# A minibinder against an acidic helical face of a DUF2004 protein

A tyrosine stands out among the glutamates and aspartates on one helical face of the target, a DUF2004 domain-containing protein from Caloramator. Together with a nearby isoleucine and some alanines, it forms a small nonpolar patch in negatively charged surroundings.

Target sequence: MIKHKEILNFLENEGLEEIDEIEYNKDIFVYNFFYTFDEAEIDAAKEYANENYNDENGEDEWNEEYYLPYLMDIATDNIRDIVDEICEEFGLIGEFVAYEMDKNSSSRCEFVVVFAKEGIEFDIDDIMEELDL

Starting binder, 93 residues: SRKRRRAGDEDEEDEELQKEIRKLARELKKKIKEAGSESEDSRKILTLVIRLFRKFGLDRLREILKKLLKVDFDKDYEEIREFLEELEELLNQ

Structure prediction before any mutation:
């Protein structure tokens, strides 16, 4: 039995926002949520982009080649850690995907995570398609 | 449908060191938040830690983070400035 309420509490305690829980079946639970960047993370991404961007190429390069990818990497690393901790604590396997960000929606990154009991095979892309995610 | 990117894999060689550093960085962030209103120097330390983590040199960052976790961010202002200088120097190598 997947302890889905304890997983939800874990995600809430990590500060993840707008968490939606979906029971796919008795062995698989899906979570959809946002990772919101804090000021230090935003400043780090801006400093990185400013250092690497050629100011002759305009604002689109700053965002698409440097700023947004840097934020995405920060968010992905943090979600990987959280997913690993949940899997270790609850005896689960997990996979996740992140939605692409754009310059008009860069304050947070949206994720979908699938947790299943160890030994259960699943395809996160198939599950997401079935759930219209 | 919205564009998405499959979450990665990579960094296998340093995986355990990276996890330790991220854990220390999370602890540092909590410590700074508990110290009251965020000072500019304290936020800059967090920014530099993030920048350094995404650059190599991870063993040095681990040692610095362990020291930073012992700092009283409400009182040890000169020590905070010294760490800022050390982190900036490391980032510019």
């Amino acid at each position: 039995m997947i302890k889905h309420k304890e997983i939800l509490n874990f995600l809430e305690n990590e500060g993840l926002e707008e968490i939606d829980e979906i029971e796919y079946n008795k062995d698989i639970f899906v979570y959809n949520f946002f990772y919101t960047f804090d000021e230090a993370e935003i400043d780090a991404a801006k400093e990185y982009a400013n250092e690497n961007y050629n100011d002759e190429n305009g604002e689109d390069e700053w965002n698409e080649e440097y700023y947004l990818p840097y934020l995405m990497d920060i968010a992905t690393d943090n979600i990987r850690d959280i997913v690993d901790e949940i899997c270790e604590e609850f005896g689960l396997i997990g996979e996740f995907v992140a939605y692409e960000m754009d310059k008009n929606s860069s304050s947070r990154c949206e994720f979908v995570v699938v947790f299943a009991k160890e030994g259960i095979e699943f395809d996160i892309d198939d599950i997401m398609e079935e759930l219209d995610l | 449908s919205r564009k998405r990117r499959r979450a990665g894999d990579e960094d296998e060689e340093d995986e355990e060191l990276q996890k330790e550093i991220r854990k220390l960085a999370r602890e540092l962030k909590k410590k700074i938040k508990e110290a009251g209103s965020e000072s500019e120097d304290s936020r800059k330390i967090l920014t530099l830690v993030i920048r350094l983590f995404r650059k190599f040199g991870l063993d040095r960052l681990r040692e610095i983070l362990k020291k930073l976790l012992k700092v009283d961010f409400d009182k040890d202002y000169e020590e905070i400035r010294e760490f800022l200088e050390e982190l900036e120097e490391l980032l510019n190598q």

That tyrosine is Y70, and its companions on the target are I74, A40 and A44. The binder's second helix covers them with L46, T47, I50, R51 and R54. Its first helix offers basic side chains to the surrounding acids, and its N-terminal loop runs past target residues E95 to E100.

All structures and binding effects here are computed rather than measured, so they may be mistaken. Each step makes one or more replacements in the running best, which begins as the starting design.

## Step 1: T47->S

Binder T47, in helix 2, rests against target D43 and A44 and hydrogen-bonds to the A40 backbone. Put simply, T47->S is predicted to make the binder stick less tightly, so threonine stays.

Serine touches A40 and bonds to the A44 backbone instead, while binder R51 loses its salt bridge to target E47. Threonine's methyl group probably helps seat the helix.

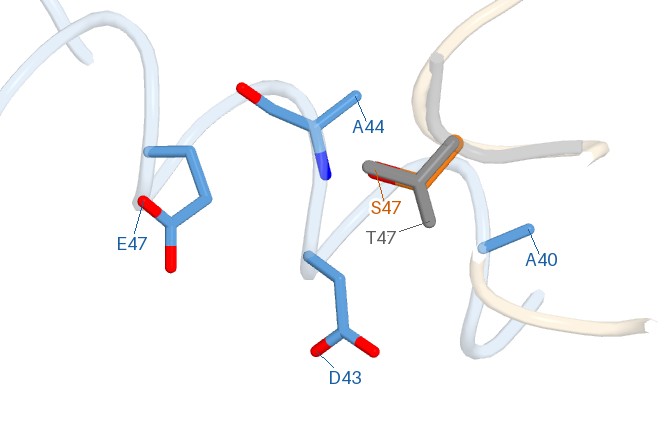
T47->S near target A40, D43, A44 and E47, with the old side chain gray, the new one orange and target residues blue. Throughout, dashed lines are the polar contacts of just the one model drawn; the description keeps to bonds found in a majority of the models.

## Step 2: A25->L

Binder A25, in helix 1, has no lasting contact with the target. Against the running best, A25->L is computed to bind more strongly, and it is carried forward.

Leucine makes no lasting contact either, so the interface does not explain the gain. It may improve packing within the binder.

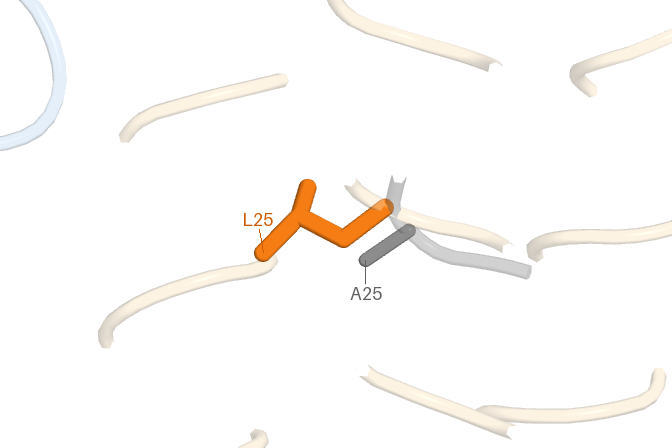
A25->L, with no target residue near enough to draw.

## Step 3: R2->M and R22->D

In the binder's loop, R2 lies against target Y99 and pairs with E110, while R22 in helix 1 bridges target D77 and D81. Examined together, these replacements greatly diminish predicted binding, and both are dropped.

M2 touches target Y99 and M128, and neighboring loop contacts rearrange. D22 puts a carboxylate beside target D81. Trading salt bridges for repulsion is the likely cost, although the loop change may contribute.

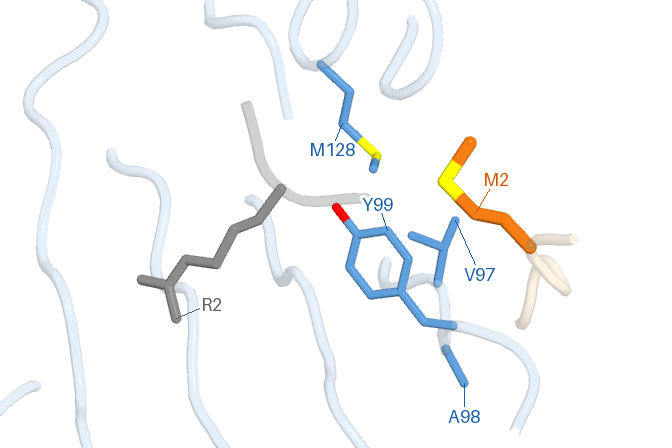
R2->M near target V97, A98, Y99 and M128, with the old binder laid onto the new pose.

## Step 4: R6->E and A7->S

Further along the loop, binder R6 pairs with target E95 and D125, and A7 touches target F96. When R6->E and A7->S are introduced, modelled binding holds about steady, and the running best is unchanged.

Neither new residue keeps a stable contact, which suggests that this stretch of loop contributes little.

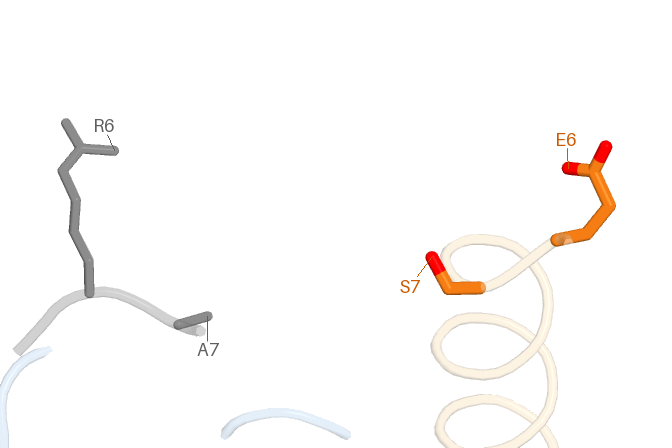
R6->E and A7->S, with the old binder laid onto the new pose and no target residue near enough to draw.

## Step 5: R26->K

Binder R26, in helix 1, forms salt bridges with target D81 and E85. R26->K renders the binder more potent in the prediction and joins the running best.

Lysine pairs with target E14 instead, and binder T47 loses its hydrogen bond to the A40 backbone. Since binder R22 already serves D81, the switch may spread positive charge more usefully over the site.

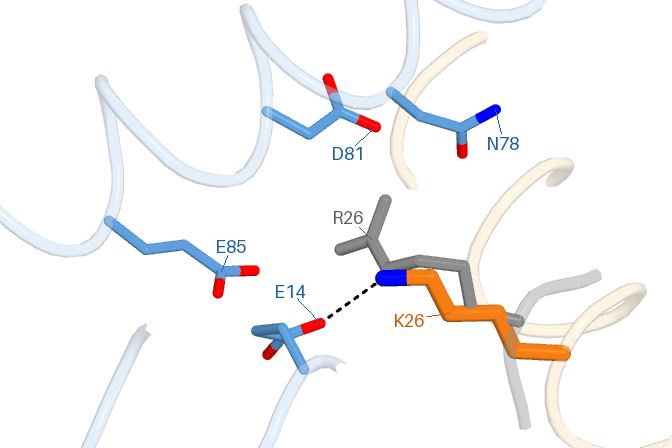
R26->K near target E14, N78, D81 and E85.

## Step 6: R4->P and K44->R

Binder R4, in the loop, touches target Y99 and M128 and pairs with D125. K44, in helix 2, pairs with target E47. This variant's predicted binding is stronger than that of the running best, so both replacements are kept.

P4 has no stable target contact, and R44 retains the bridge to E47. The contacts do not explain the improvement, and neither replacement can be credited alone.

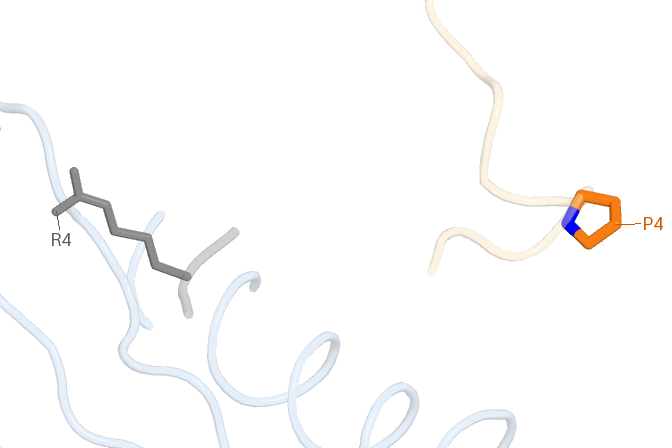
R4->P, with the old binder laid onto the new pose and no target residue near enough to draw.

## Step 7: R51->Y

Binder R51, in helix 2, lies over target A44 and E47 and forms salt bridges with E47 and E51. In short, R51->Y is expected to loosen the binder's hold, and arginine stays.

Tyrosine rests against target E47 and Y48 and hydrogen-bonds to E51, while binder I50 gains a backbone hydrogen bond to Y70. These neutral contacts apparently cannot make up for the lost charge pairing.

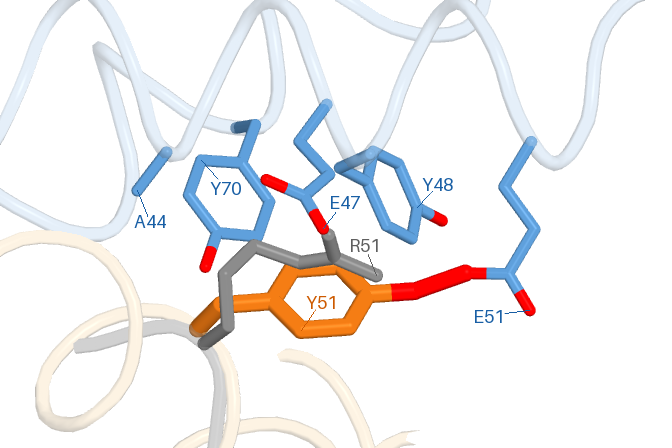
R51->Y near target A44, E47, Y48, E51 and Y70.

## Step 8: Q18->K and R54->Q

Binder Q18, in helix 1, has no stable target contact. R54, in helix 2, lies across target Y70, D73 and I74 and pairs with D77. Compared with the running best, the double replacement is predicted to be roughly equivalent, and it is not adopted.

K18 finds no partner, Q54 touches only Y70, and the binder shifts, with its R43 no longer resting on target E39. The bridge from position 54 to D77 seems dispensable, unless K18 compensates from a distance.

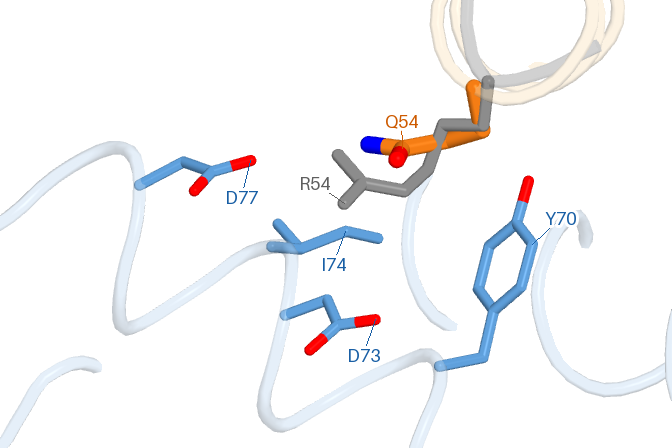
R54->Q near target Y70, D73, I74 and D77.

## Step 9: R43->K and T47->S

In helix 2, binder R43 touches and pairs with target E39, while T47 sits against target D43 and A44. Taken together, the replacements diminish computed binding and are discarded.

K43 preserves the E39 contacts, whereas S47 trades threonine's packing for a hydrogen bond to the A44 backbone. Given step 1, serine is the likelier cause.

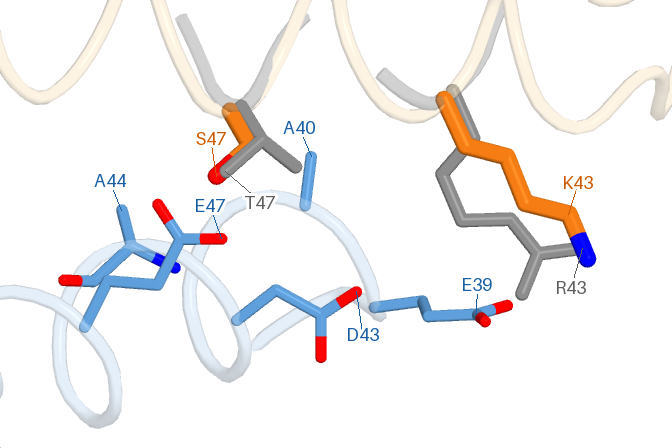
T47->S and R43->K near target E39, A40, D43, A44 and E47.

## Step 10: K19->N

Binder K19, in helix 1, forms a salt bridge with target D84. When K19->N enters the running best, predicted binding declines, so lysine is retained.

Asparagine only grazes target D81, and the binder moves on the surface. Reaching D84 probably takes both length and positive charge.

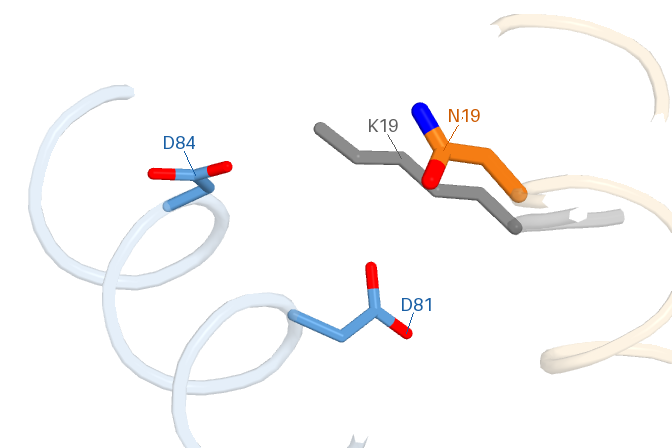
K19->N near target D81 and D84.

## Step 11: R44->Y and T47->G

Binder R44 pairs with target E47, and T47, a helical turn away, rests on target D43 and A44. R44->Y and T47->G render the binder far less potent in the model, and neither is kept.

The variant cannot be placed reliably on the target, so there are no new contacts to interpret. Losing a charge, removing threonine's packing and putting flexible glycine in a helix could all contribute.

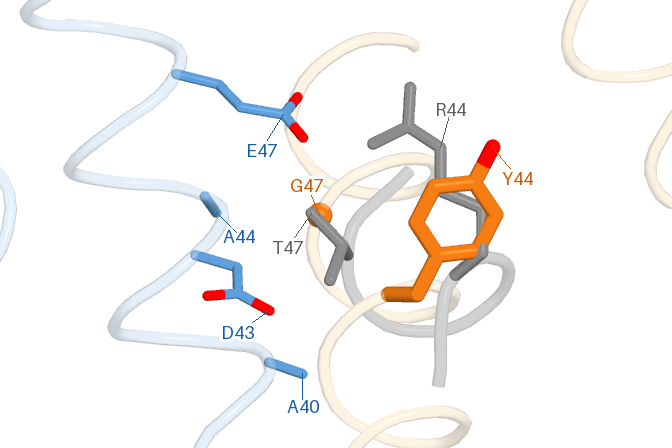
T47->G and R44->Y laid onto the earlier design's pose, near target A40, D43, A44 and E47.

## Step 12: R6->H and R22->E

Binder R6 by now has no stable target contact, while R22 still bridges target D77 and D81. The predicted binding of this variant is far weaker than that of the running best, and it is set aside.

No trustworthy arrangement of the complex emerges. As in step 3, an acid at position 22 would face target acids, making repulsion the likely explanation, though neither step tests it alone.

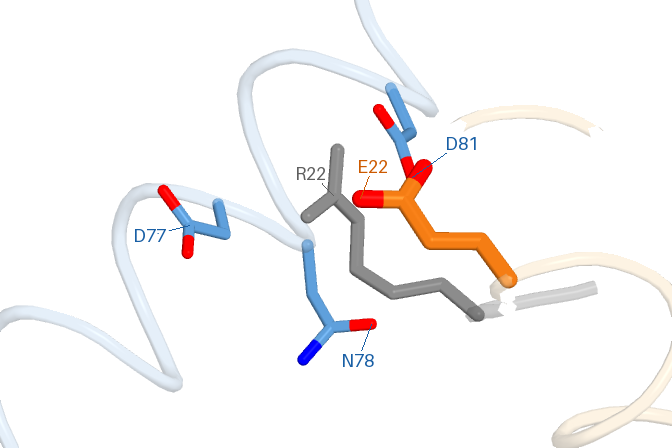
R22->E laid onto the earlier design's pose, near target D77, N78 and D81.

## Step 13: R44->K and R54->E

Binder R44 pairs with target E47, and R54 spans target Y70, D73 and I74 while pairing with D77. Put simply, these replacements are predicted to make the binder stick more tightly, and both are carried forward.

K44, the starting residue restored, keeps the E47 bridge, and E54 touches only Y70. Elsewhere, binder K23 gains a bridge to target E85, and binder R43 now touches A40 and pairs with D43. An acid is surprising so close to target D73 and D77, and the benefit of the pair may come indirectly, through those other contacts.

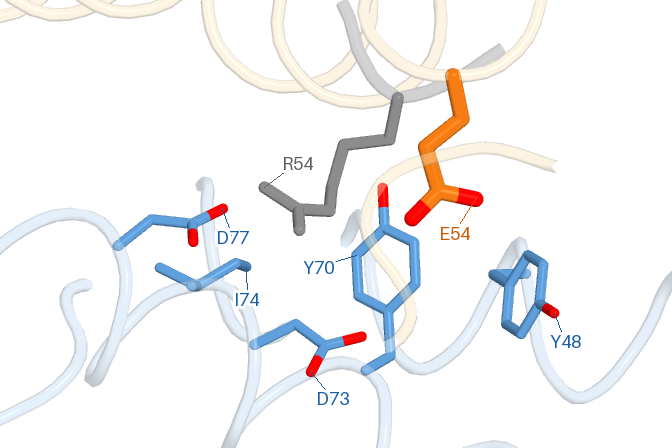
R54->E near target Y48, Y70, D73, I74 and D77.

## Step 14: E88->D

Binder E88, in helix 4, makes no lasting contact with the target. Set against the running best, E88->D gives about equivalent computed binding, and glutamate stays.

Aspartate has no target partner either and carries the same charge, which probably accounts for the indifference.

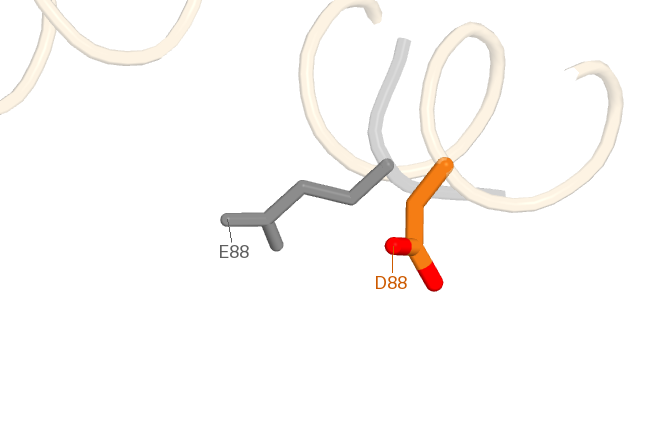
E88->D, with no target residue near enough to draw.

## Step 15: E54->Q

Binder E54 rests against target Y70. Here its neutral counterpart is examined alone, and predicted binding is diminished, so E54 remains.

Glutamine touches target Y70 and I74, and binder R22 gains packing against D81, but the K23 and R43 contacts acquired in step 13 disappear. Glutamate thus outperforms a neutral residue of similar shape, perhaps because its charge nudges the helices toward better pairing elsewhere.

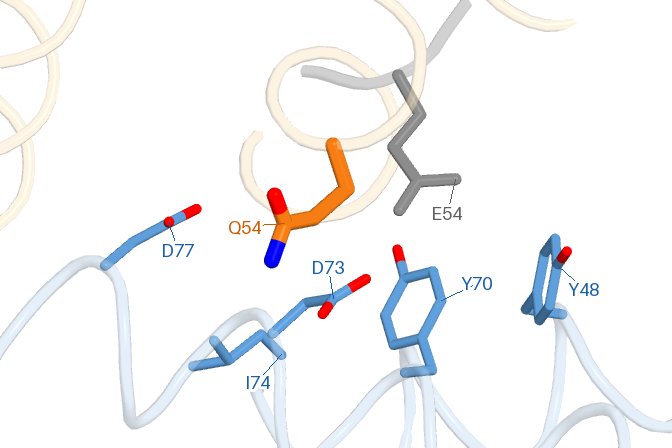
E54->Q near target Y48, Y70, D73, I74 and D77.

## Step 16: I50->V

Binder I50, in helix 2, nestles among target A40, E41, A44 and Y70. When I50->V is introduced, modelled binding declines sharply, and isoleucine is kept.

Valine reaches only A44, and binder R43 loses its contact with A40. Isoleucine's extra carbon appears necessary to span the nonpolar patch.

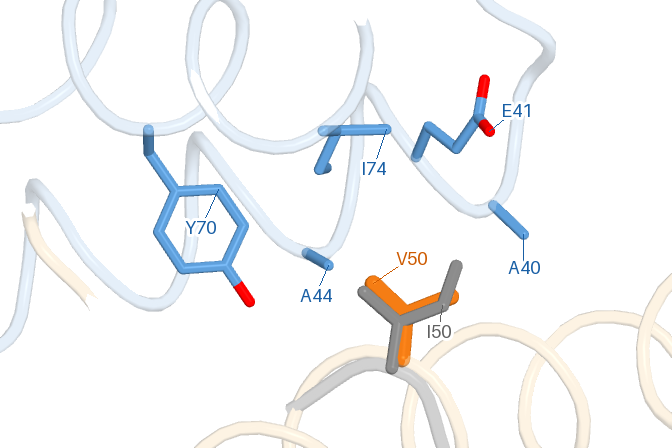
I50->V near target A40, E41, A44, Y70 and I74.

## Step 17: R51->Y

Binder R51 now lies against target A44, E47 and Y48, still bridging E47 and E51. In this background, R51->Y renders the binder far less potent by prediction, and it is again dropped.

This time the model finds no dependable placement. The direction matches step 7, supporting a role for the salt bridges, while the larger loss suggests that a replacement's cost depends on the surrounding sequence.

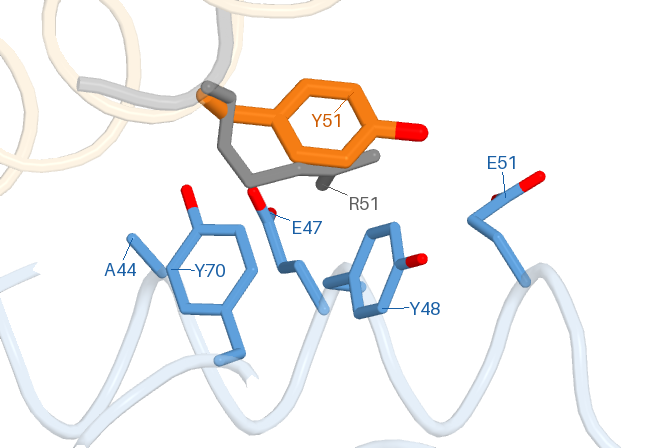
R51->Y near target A44, E47, Y48, E51 and Y70.

## The resulting design

The overall best is the design from step 13, which is predicted to bind far better than the start. It carries R4->P, A25->L, R26->K and R54->E.

Final sequence: SRKPRRAGDEDEEDEELQKEIRKLLKELKKKIKEAGSESEDSRKILTLVIRLFEKFGLDRLREILKKLLKVDFDKDYEEIREFLEELEELLNQ

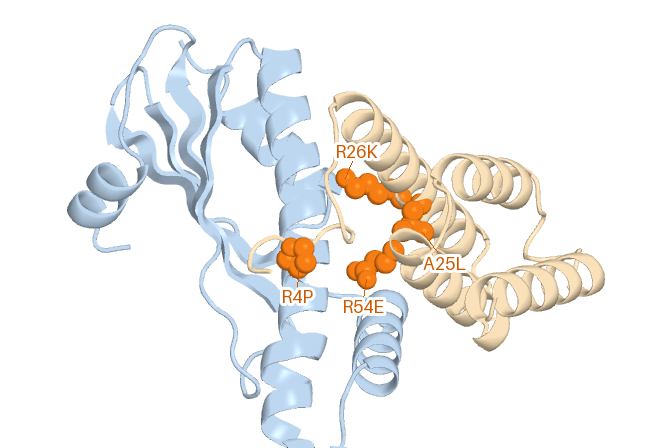
The whole final complex, with the target pale blue, the binder pale orange and the side chains that differ from the start shown as orange spheres.

## What this target wants from a binder

The predictions favor a closely fitted center on helix 2. Isoleucine at binder position 50 spans target A40, E41, A44 and Y70, and threonine at 47 sits on D43 and A44. Binder L46 also covers A40, but is untested.

Around that center they favor long, positive side chains: binder K19 for target D84, R22 for D77 and D81, and R51 for E47 and E51. Lysine is preferred to arginine at 26, where it reaches target E14. Binder K23, K29, R43 and K44 add salt bridges whose individual worth is not established.

Positive charge is not favored everywhere, since glutamate does better than glutamine at 54, beside target Y70, and displaces arginine in the best design. Leucine at 25 helps without a steady target contact, and the N-terminal loop ends up outside the interface. The changes to avoid, on these predictions, are smaller side chains at 47 or 50, asparagine at 19, tyrosine at 51 and, most likely, any acid at 22.